The target, an EcoEI R protein C-terminal domain-containing protein from a Bacillota bacterium: MIHLAREDVLRGLERFRSIAKQDFLASNLTGNPDFWAAQAAARREQYDRLIEAIQESGVSGAVEQAIEWYNELPPLHEEPEFGKPDARGKKQALEVFFKAVGIDRRTIRDARDQKAARM

The starting design, a 94-residue minibinder: SEIKDRLKLLKRLVSQIMDLLSESDSEEGREEVAEDLQFLAIYIEVFLDEDTDDVSRSSSSSSSDDDDEDIKILSQEAELLSFLQSLFRSLSSR

Here is the predicted structure of the unmutated complex.
Amino acid sequence: MIHLAREDVLRGLERFRSIAKQDFLASNLTGNPDFWAAQAAARREQYDRLIEAIQESGVSGAVEQAIEWYNELPPLHEEPEFGKPDARGKKQALEVFFKAVGIDRRTIRDARDQKAARM
Amino acid sequence: SEIKDRLKLLKRLVSQIMDLLSESDSEEGREEVAEDLQFLAIYIEVFLDEDTDDVSRSSSSSSSDDDDEDIKILSQEAELLSFLQSLFRSLSSR
Repeated sequence: MIHLAREDVLRGLERFRSIAKQDFLASNLTGNPDFWAAQAAARREQYDRLIEAIQESGVSGAVEQAIEWYNELPPLHEEPEFGKPDARGKKQALEVFFKAVGIDRRTIRDARDQKAARM
Repeated sequence: SEIKDRLKLLKRLVSQIMDLLSESDSEEGREEVAEDLQFLAIYIEVFLDEDTDDVSRSSSSSSSDDDDEDIKILSQEAELLSFLQSLFRSLSSR
């Protein structure tokens, strides 16, 4: 169930994008600048895609698209530290979006399980 | 380490939020900051819990609450304010 009005979701996404921009700019303060710059850039791009999806299809349509994007991500739980910064950034951005709109992990996991069952 | 890096980025973010709080004189600015606090709490929760899949609770391990509340104090606003006040205190202790 979606808890926020469209305007509030867009405002939240713009805030999250701004955080990603600041993390990109601050990446040189970290012990692994290349990873954090790439991870932050991927988050910024993902938030832009979500904003566009909301503008085209509303919040509900963007949620459906976001679930598809989330299910396309490679497995990351076995990835070594600092591995796959782009995929990690996309995953984080999508999880932030899901939390902001009130989609719990059970709904996301069920969609993934349905996809796996077709294989 | 990755955790050290995450803390550096978070500390920088908190400093920026504190600047926003200190600059908010208008009613619109205060309302915007209140909404930012909500989204900030969501971001921080995901950012600190990323890639572990273990939600166990590092933030809930606030140490000595043995004589306090049997009831989980349920309030996303209260948790957010307590978190921000802790961050304010940490940054202003210099």

The site was a mostly helical surface, met by the binder's first two helices. Helix 1 ran past the target's Ile19, Ala26, Thr30 and Trp36. Helix 2 covered the target's Phe16 and Val96, a nonpolar patch bordered by Arg11, Arg15 and Lys99. Binding was never measured; every structure and outcome here was computed.

The first variant, L9S with Q38M, was predicted to bind more weakly than the starting design, which remained the parent. On helix 1, Leu9 had rested against the target's Asp23, Ala26, Thr30 and Trp36, while Gln38 on helix 2 only grazed the target. The variant could not be placed reliably, but serine would probably leave that patch poorly covered.

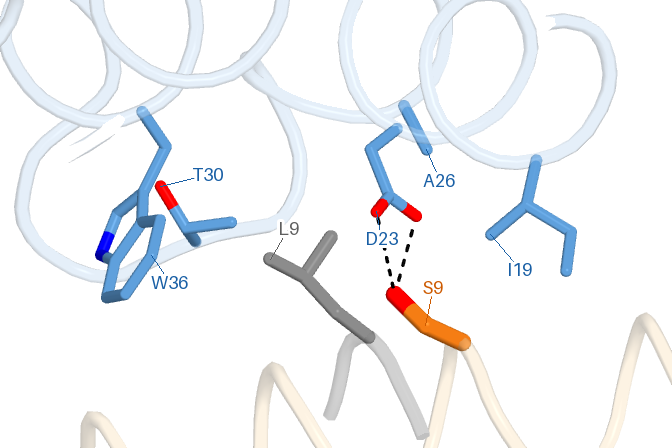
L9S beside target Ala26, Thr30 and Trp36, with the old side chain gray, the new one orange and target residues blue. Each close-up shows one of several predicted models, with close polar atoms joined by dashes; the text follows the consensus of the predictions, so the two can differ.

R6Q, K8R and E32A were predicted to be tolerated, with no real gain, and were not kept. The binder's Gln6 still lay against target Trp36, and its Arg8 preserved a hydrogen bond to the backbone of target Leu29. Binder position 32 gave up a salt bridge to target Arg15, perhaps offset by a new one between binder Glu50 and target Lys91.

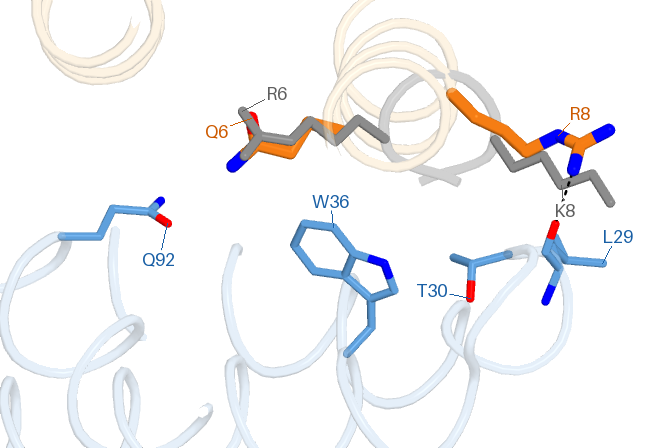
K8R and R6Q, with target Leu29, Thr30 and Trp36.

Pairing L9M with E32D made binding less likely, by the model. Methionine is more flexible than the leucine that had met target Trp36, and aspartate shortens the side chain that had reached target Arg15. Either could have mattered, and there was no dependable pose to distinguish them.

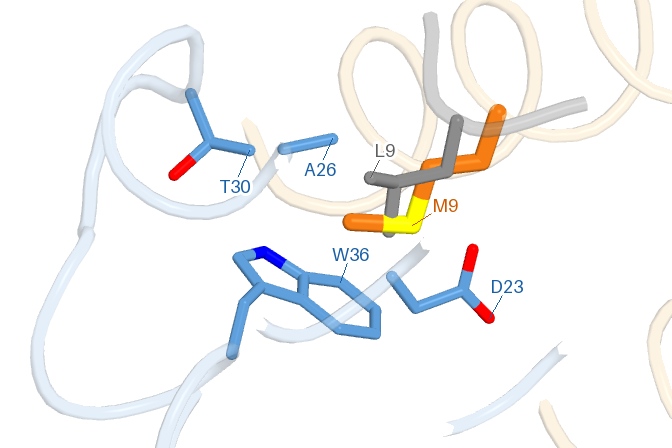
L9M among target Asp23, Ala26, Thr30 and Trp36.

The variant carrying L9F and R30I was predicted to bind more tightly and became the parent. The binder's Phe9 kept all of leucine's partners and added target Ser27, suggesting that a broad ring covered this patch more fully. Elsewhere, binder Glu2 reached target Phe35, binder Phe47 met target Arg43, and binder Glu50 hydrogen-bonded to target Gln92. Position 30 on helix 2 made no consistent contact before or after, though an indirect contribution could not be excluded.

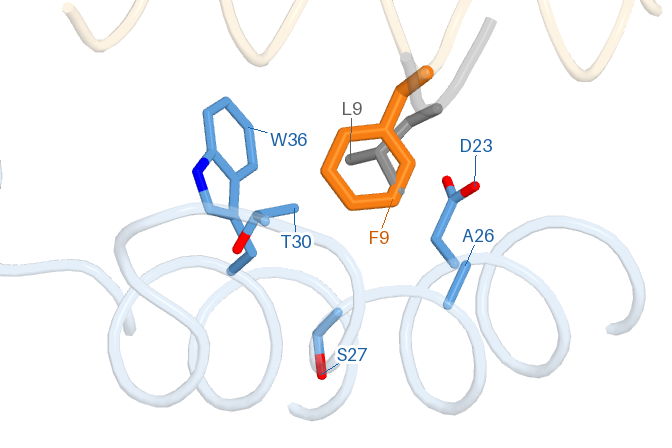
L9F with target Asp23, Ala26, Ser27, Thr30 and Trp36.

R6Y with F39W was predicted to be severely damaging. The parent's Arg6 had leaned on target Trp36, and its Phe39, on helix 2, on target Gly12, Arg15 and Phe16. Tryptophan may have been too bulky so close to the target helix, but the complex was uncertain and the tyrosine could also have been responsible.

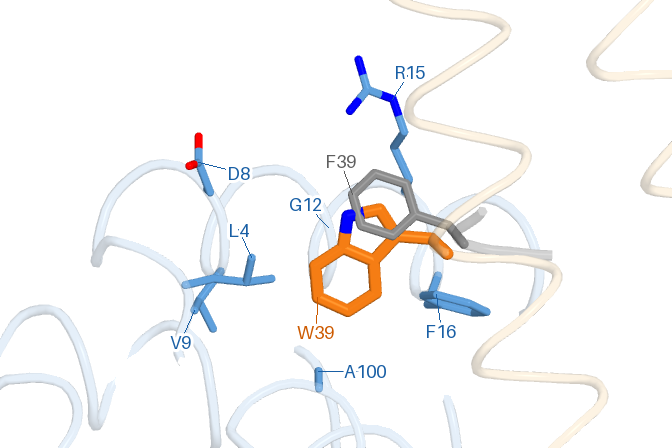
F39W near target Gly12, Arg15 and Phe16.

With F9L, F39Y and Y43F, the design was predicted to bind more weakly. The binder's Leu9 no longer reached target Ser27, although its Tyr39 found a hydrogen bond to the backbone of target Asp8. Phe43 on helix 2 stayed against target Phe16 and Ile19 but, lacking the hydroxyl, lost the hydrogen bonds to target Asp23 and Arg43. Those losses plausibly outweighed the new bond.

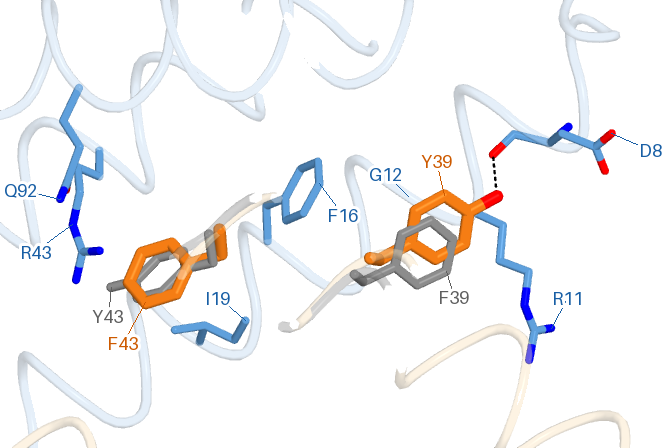
Y43F and F39Y, with target Asp8, Phe16, Ile19 and Arg43.

M18E, L37M and E45D left the design much less likely to bind, by the model. Of these binder residues, only Glu45 had engaged the target, through packing and a salt bridge with its Lys99. No clear pose emerged. Aspartate may have fallen short of the lysine, or the other mutations may have unsettled the binder's fold.

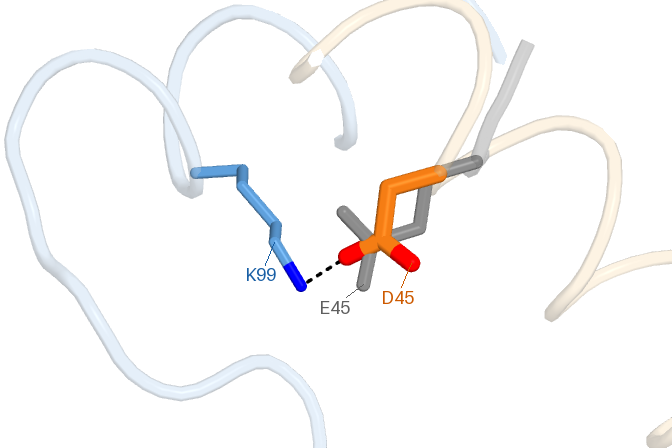
E45D and target Lys99.

For F9N with L13W, the prediction was much weaker binding. On helix 1, Phe9 had covered the patch beside target Trp36, and Leu13 had touched target Ile19. A small polar amide at one position and a bulky indole at the other could both have spoiled the fit, though the variant's own contacts were unresolved.

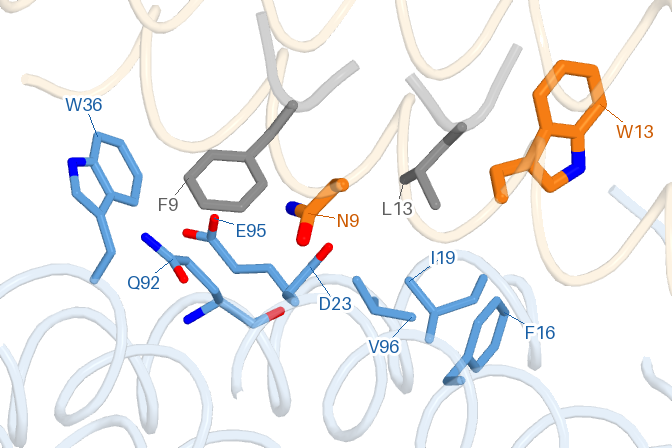
F9N and L13W laid onto the parent's pose, with target Ile19, Asp23 and Trp36.

The combination of E2V, R6I and Y43M was predicted to be highly damaging. The binder's Glu2 had nestled against target Phe35, Trp36, Glu81 and Phe82 and formed a salt bridge with target Arg88, while its Arg6 also met target Trp36. Valine cannot form that bridge, nor can methionine replace the hydrogen bonds of binder Tyr43. Without a trustworthy pose, both remained only possible causes.

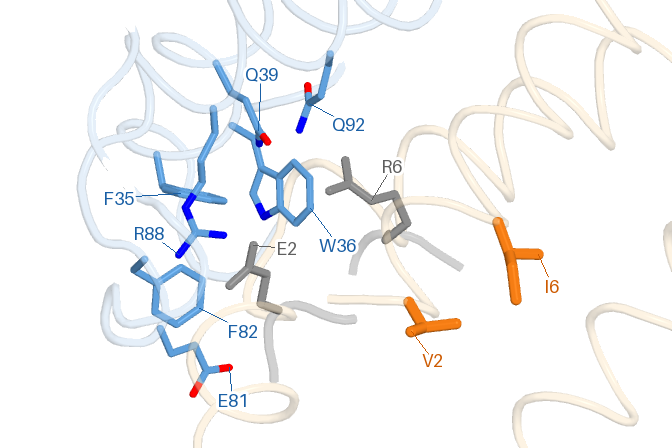
E2V and R6I superimposed on the parent's pose, with target Trp36, Glu81, Phe82 and Arg88.

A variant with R6Q, F9R and S56A was predicted to bind far more weakly, and it found no convincing position on the target. R6Q had been tolerated in an earlier combination, and binder Ser56 had no regular target partner. Suspicion therefore fell on F9R, which put a flexible, charged side chain where a ring had covered target Ala26 and Trp36.

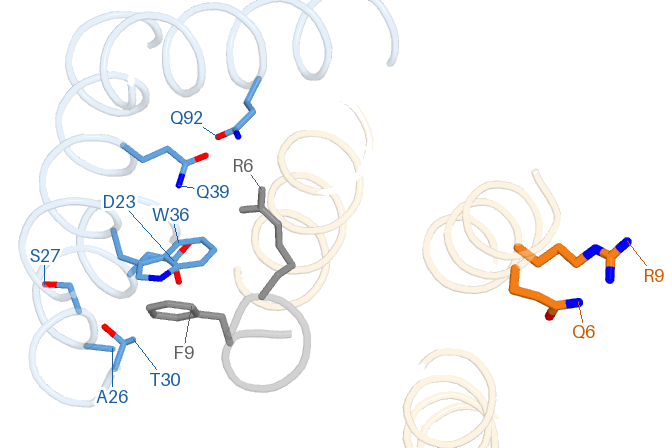
F9R and R6Q laid onto the parent's pose, with target Ala26, Thr30 and Trp36.

By the model, S1A, Y43E and E50D made binding far less likely. The binder's Ser1 had only brushed the target, whereas its Glu50 had hydrogen-bonded to target Gln92, which aspartate might not reach. Glutamate at binder position 43 would remove the ring from target Phe16 and Ile19 and bring a like charge toward target Asp23. That seemed a likely cost, although the modelled complex was too uncertain to confirm it.

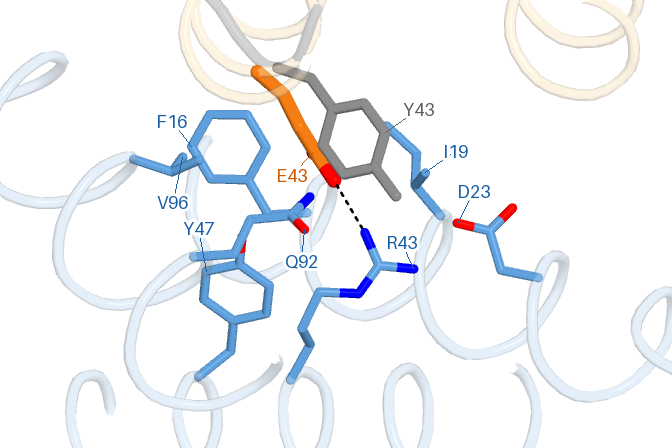
Y43E with target Phe16, Ile19, Asp23 and Arg43.

E45L and E50K together were predicted to be very damaging. They removed the helix 2 carboxylates that had engaged target Lys99 and Gln92, respectively, and the binding mode became ill defined. Trading negative charge for positive probably suited this lysine-bearing target helix poorly.

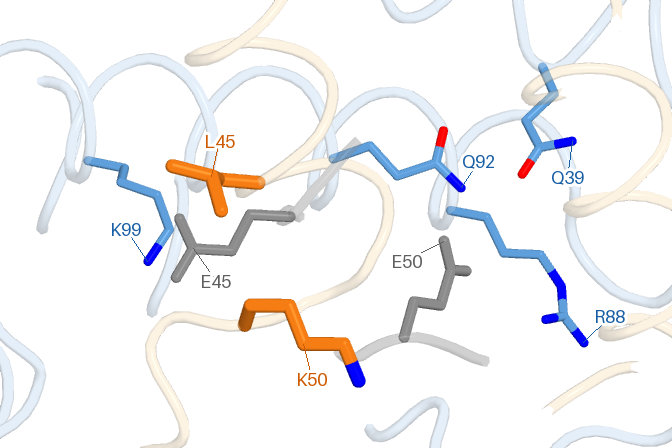
E50K and E45L overlaid on the parent's pose, with target Arg88, Gln92 and Lys99.

F39S, F47M and D49E gave a variant predicted to bind much more tightly, and all three were carried forward. The binder's Asp49 had scarcely reached target Lys99, but the longer Glu49 formed a salt bridge with it. Binder Ser39 kept contact with target Arg15 and Phe16 while leaving Gly12. Binder Met47 stayed on target Gln92 but left Arg43, which now packed against binder Tyr43. Better charge pairing and less crowding may both have helped, but no mutation was tested alone.

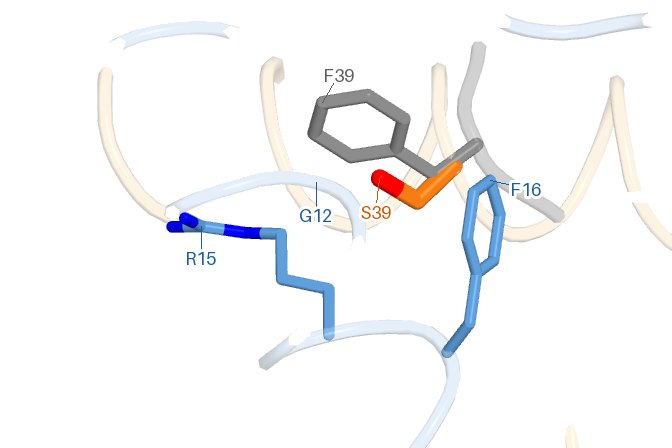
F39S beside target Gly12, Arg15 and Phe16.

Q16R, E35G and D36E were predicted to be advantageous, and this variant became the parent. The binder's Arg16 lost glutamine's hydrogen bond to target Gln22, its Gly35 lost salt bridges to target Arg11 and Arg15, and its Glu36 lay against Arg15 without aspartate's salt bridge. Binder Leu40 did gain contact with target Ile19, and binder Glu2 regained target Phe35, but the contacts did not readily explain the improvement.

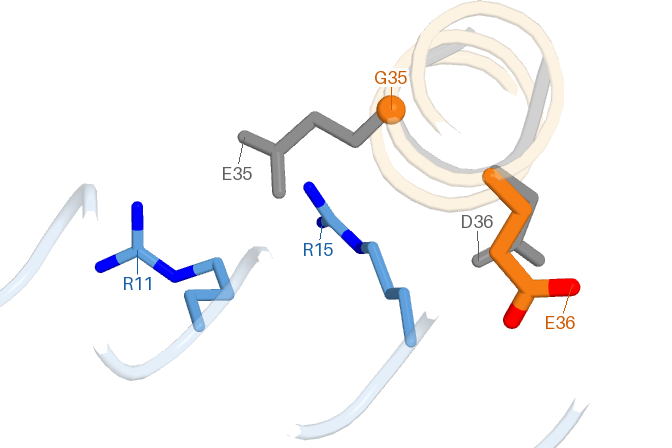
E35G and D36E, with target Arg11 and Arg15.

With S63T, Q76D and L80S, predicted binding was far weaker. Position 63 lay in a binder loop and the others in helix 3, and none contacted the target consistently in either design. Even so, binder Phe9 lost target Ser27 and binder Leu13 lost target Ile19. The effect was presumably indirect, perhaps because serine in place of leucine loosened the binder's own packing.

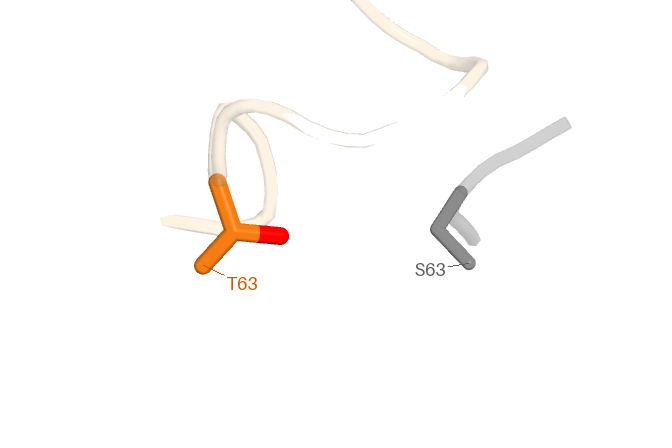
S63T, with the parent laid onto the variant's pose and no target residue near enough to draw.

K8I with G29N left predicted binding essentially unchanged, and the parent was retained. Neither position, on binder helices 1 and 2 respectively, had a persistent target contact before or after, which fitted the neutral result.

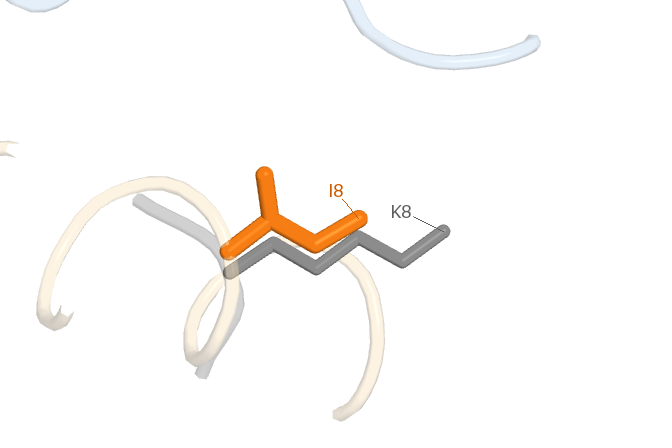
K8I, with no target residue close enough to show.

The best design overall carried L9F, Q16R, R30I, E35G, D36E, F39S, F47M and D49E: SEIKDRLKFLKRLVSRIMDLLSESDSEEGIEEVAGELQSLAIYIEVMLEEDTDDVSRSSSSSSSDDDDEDIKILSQEAELLSFLQSLFRSLSSR

It was predicted to bind far more tightly than the starting design, and its interface was modelled with confidence.

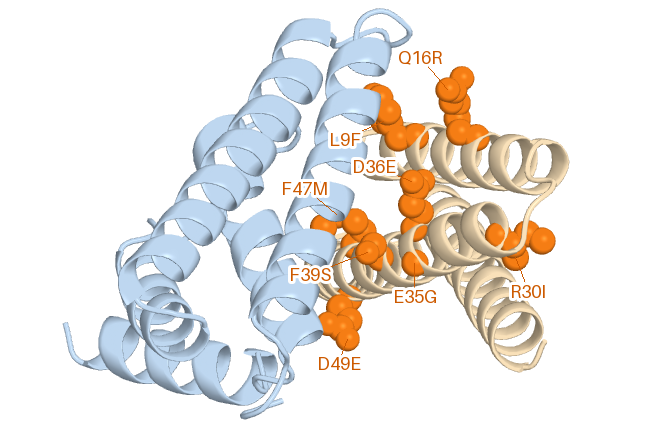
The final complex, with the target pale blue, the binder pale orange and side chains that differ from the start as orange spheres.

On helix 1, the predictions favored phenylalanine at position 9, spread over the target's Asp23, Ala26, Ser27, Thr30 and Trp36. The binder's Glu2, Asp5 and Arg6 gathered around that same tryptophan, with Glu2 also pairing with target Arg88. On helix 2 they favored Tyr43, whose ring met target Ile19 and whose hydroxyl bonded to target Asp23 and Arg43. Aliphatic side chains completed the nonpolar face: binder Leu13 and Leu40 on target Ile19, binder Ile42 on target Phe16, and binder Val46 on target Val96. Farther along, they favored acidic side chains, with binder Glu45, Glu49 and Asp53 facing target Lys99, Arg105 and Arg109, and binder Glu50 bonding to target Gln92. Salt bridges to target Arg11 and Arg15 appeared dispensable, and a small serine sufficed at binder position 39.

Because mutations always came in groups, these preferences were inferences. With that caution, the predictions argued against polar or flexible side chains at binder position 9, larger rings at 39, replacing Tyr43, shortening or removing the acids at 45 and 50, and assuming that residues away from the interface were free to change.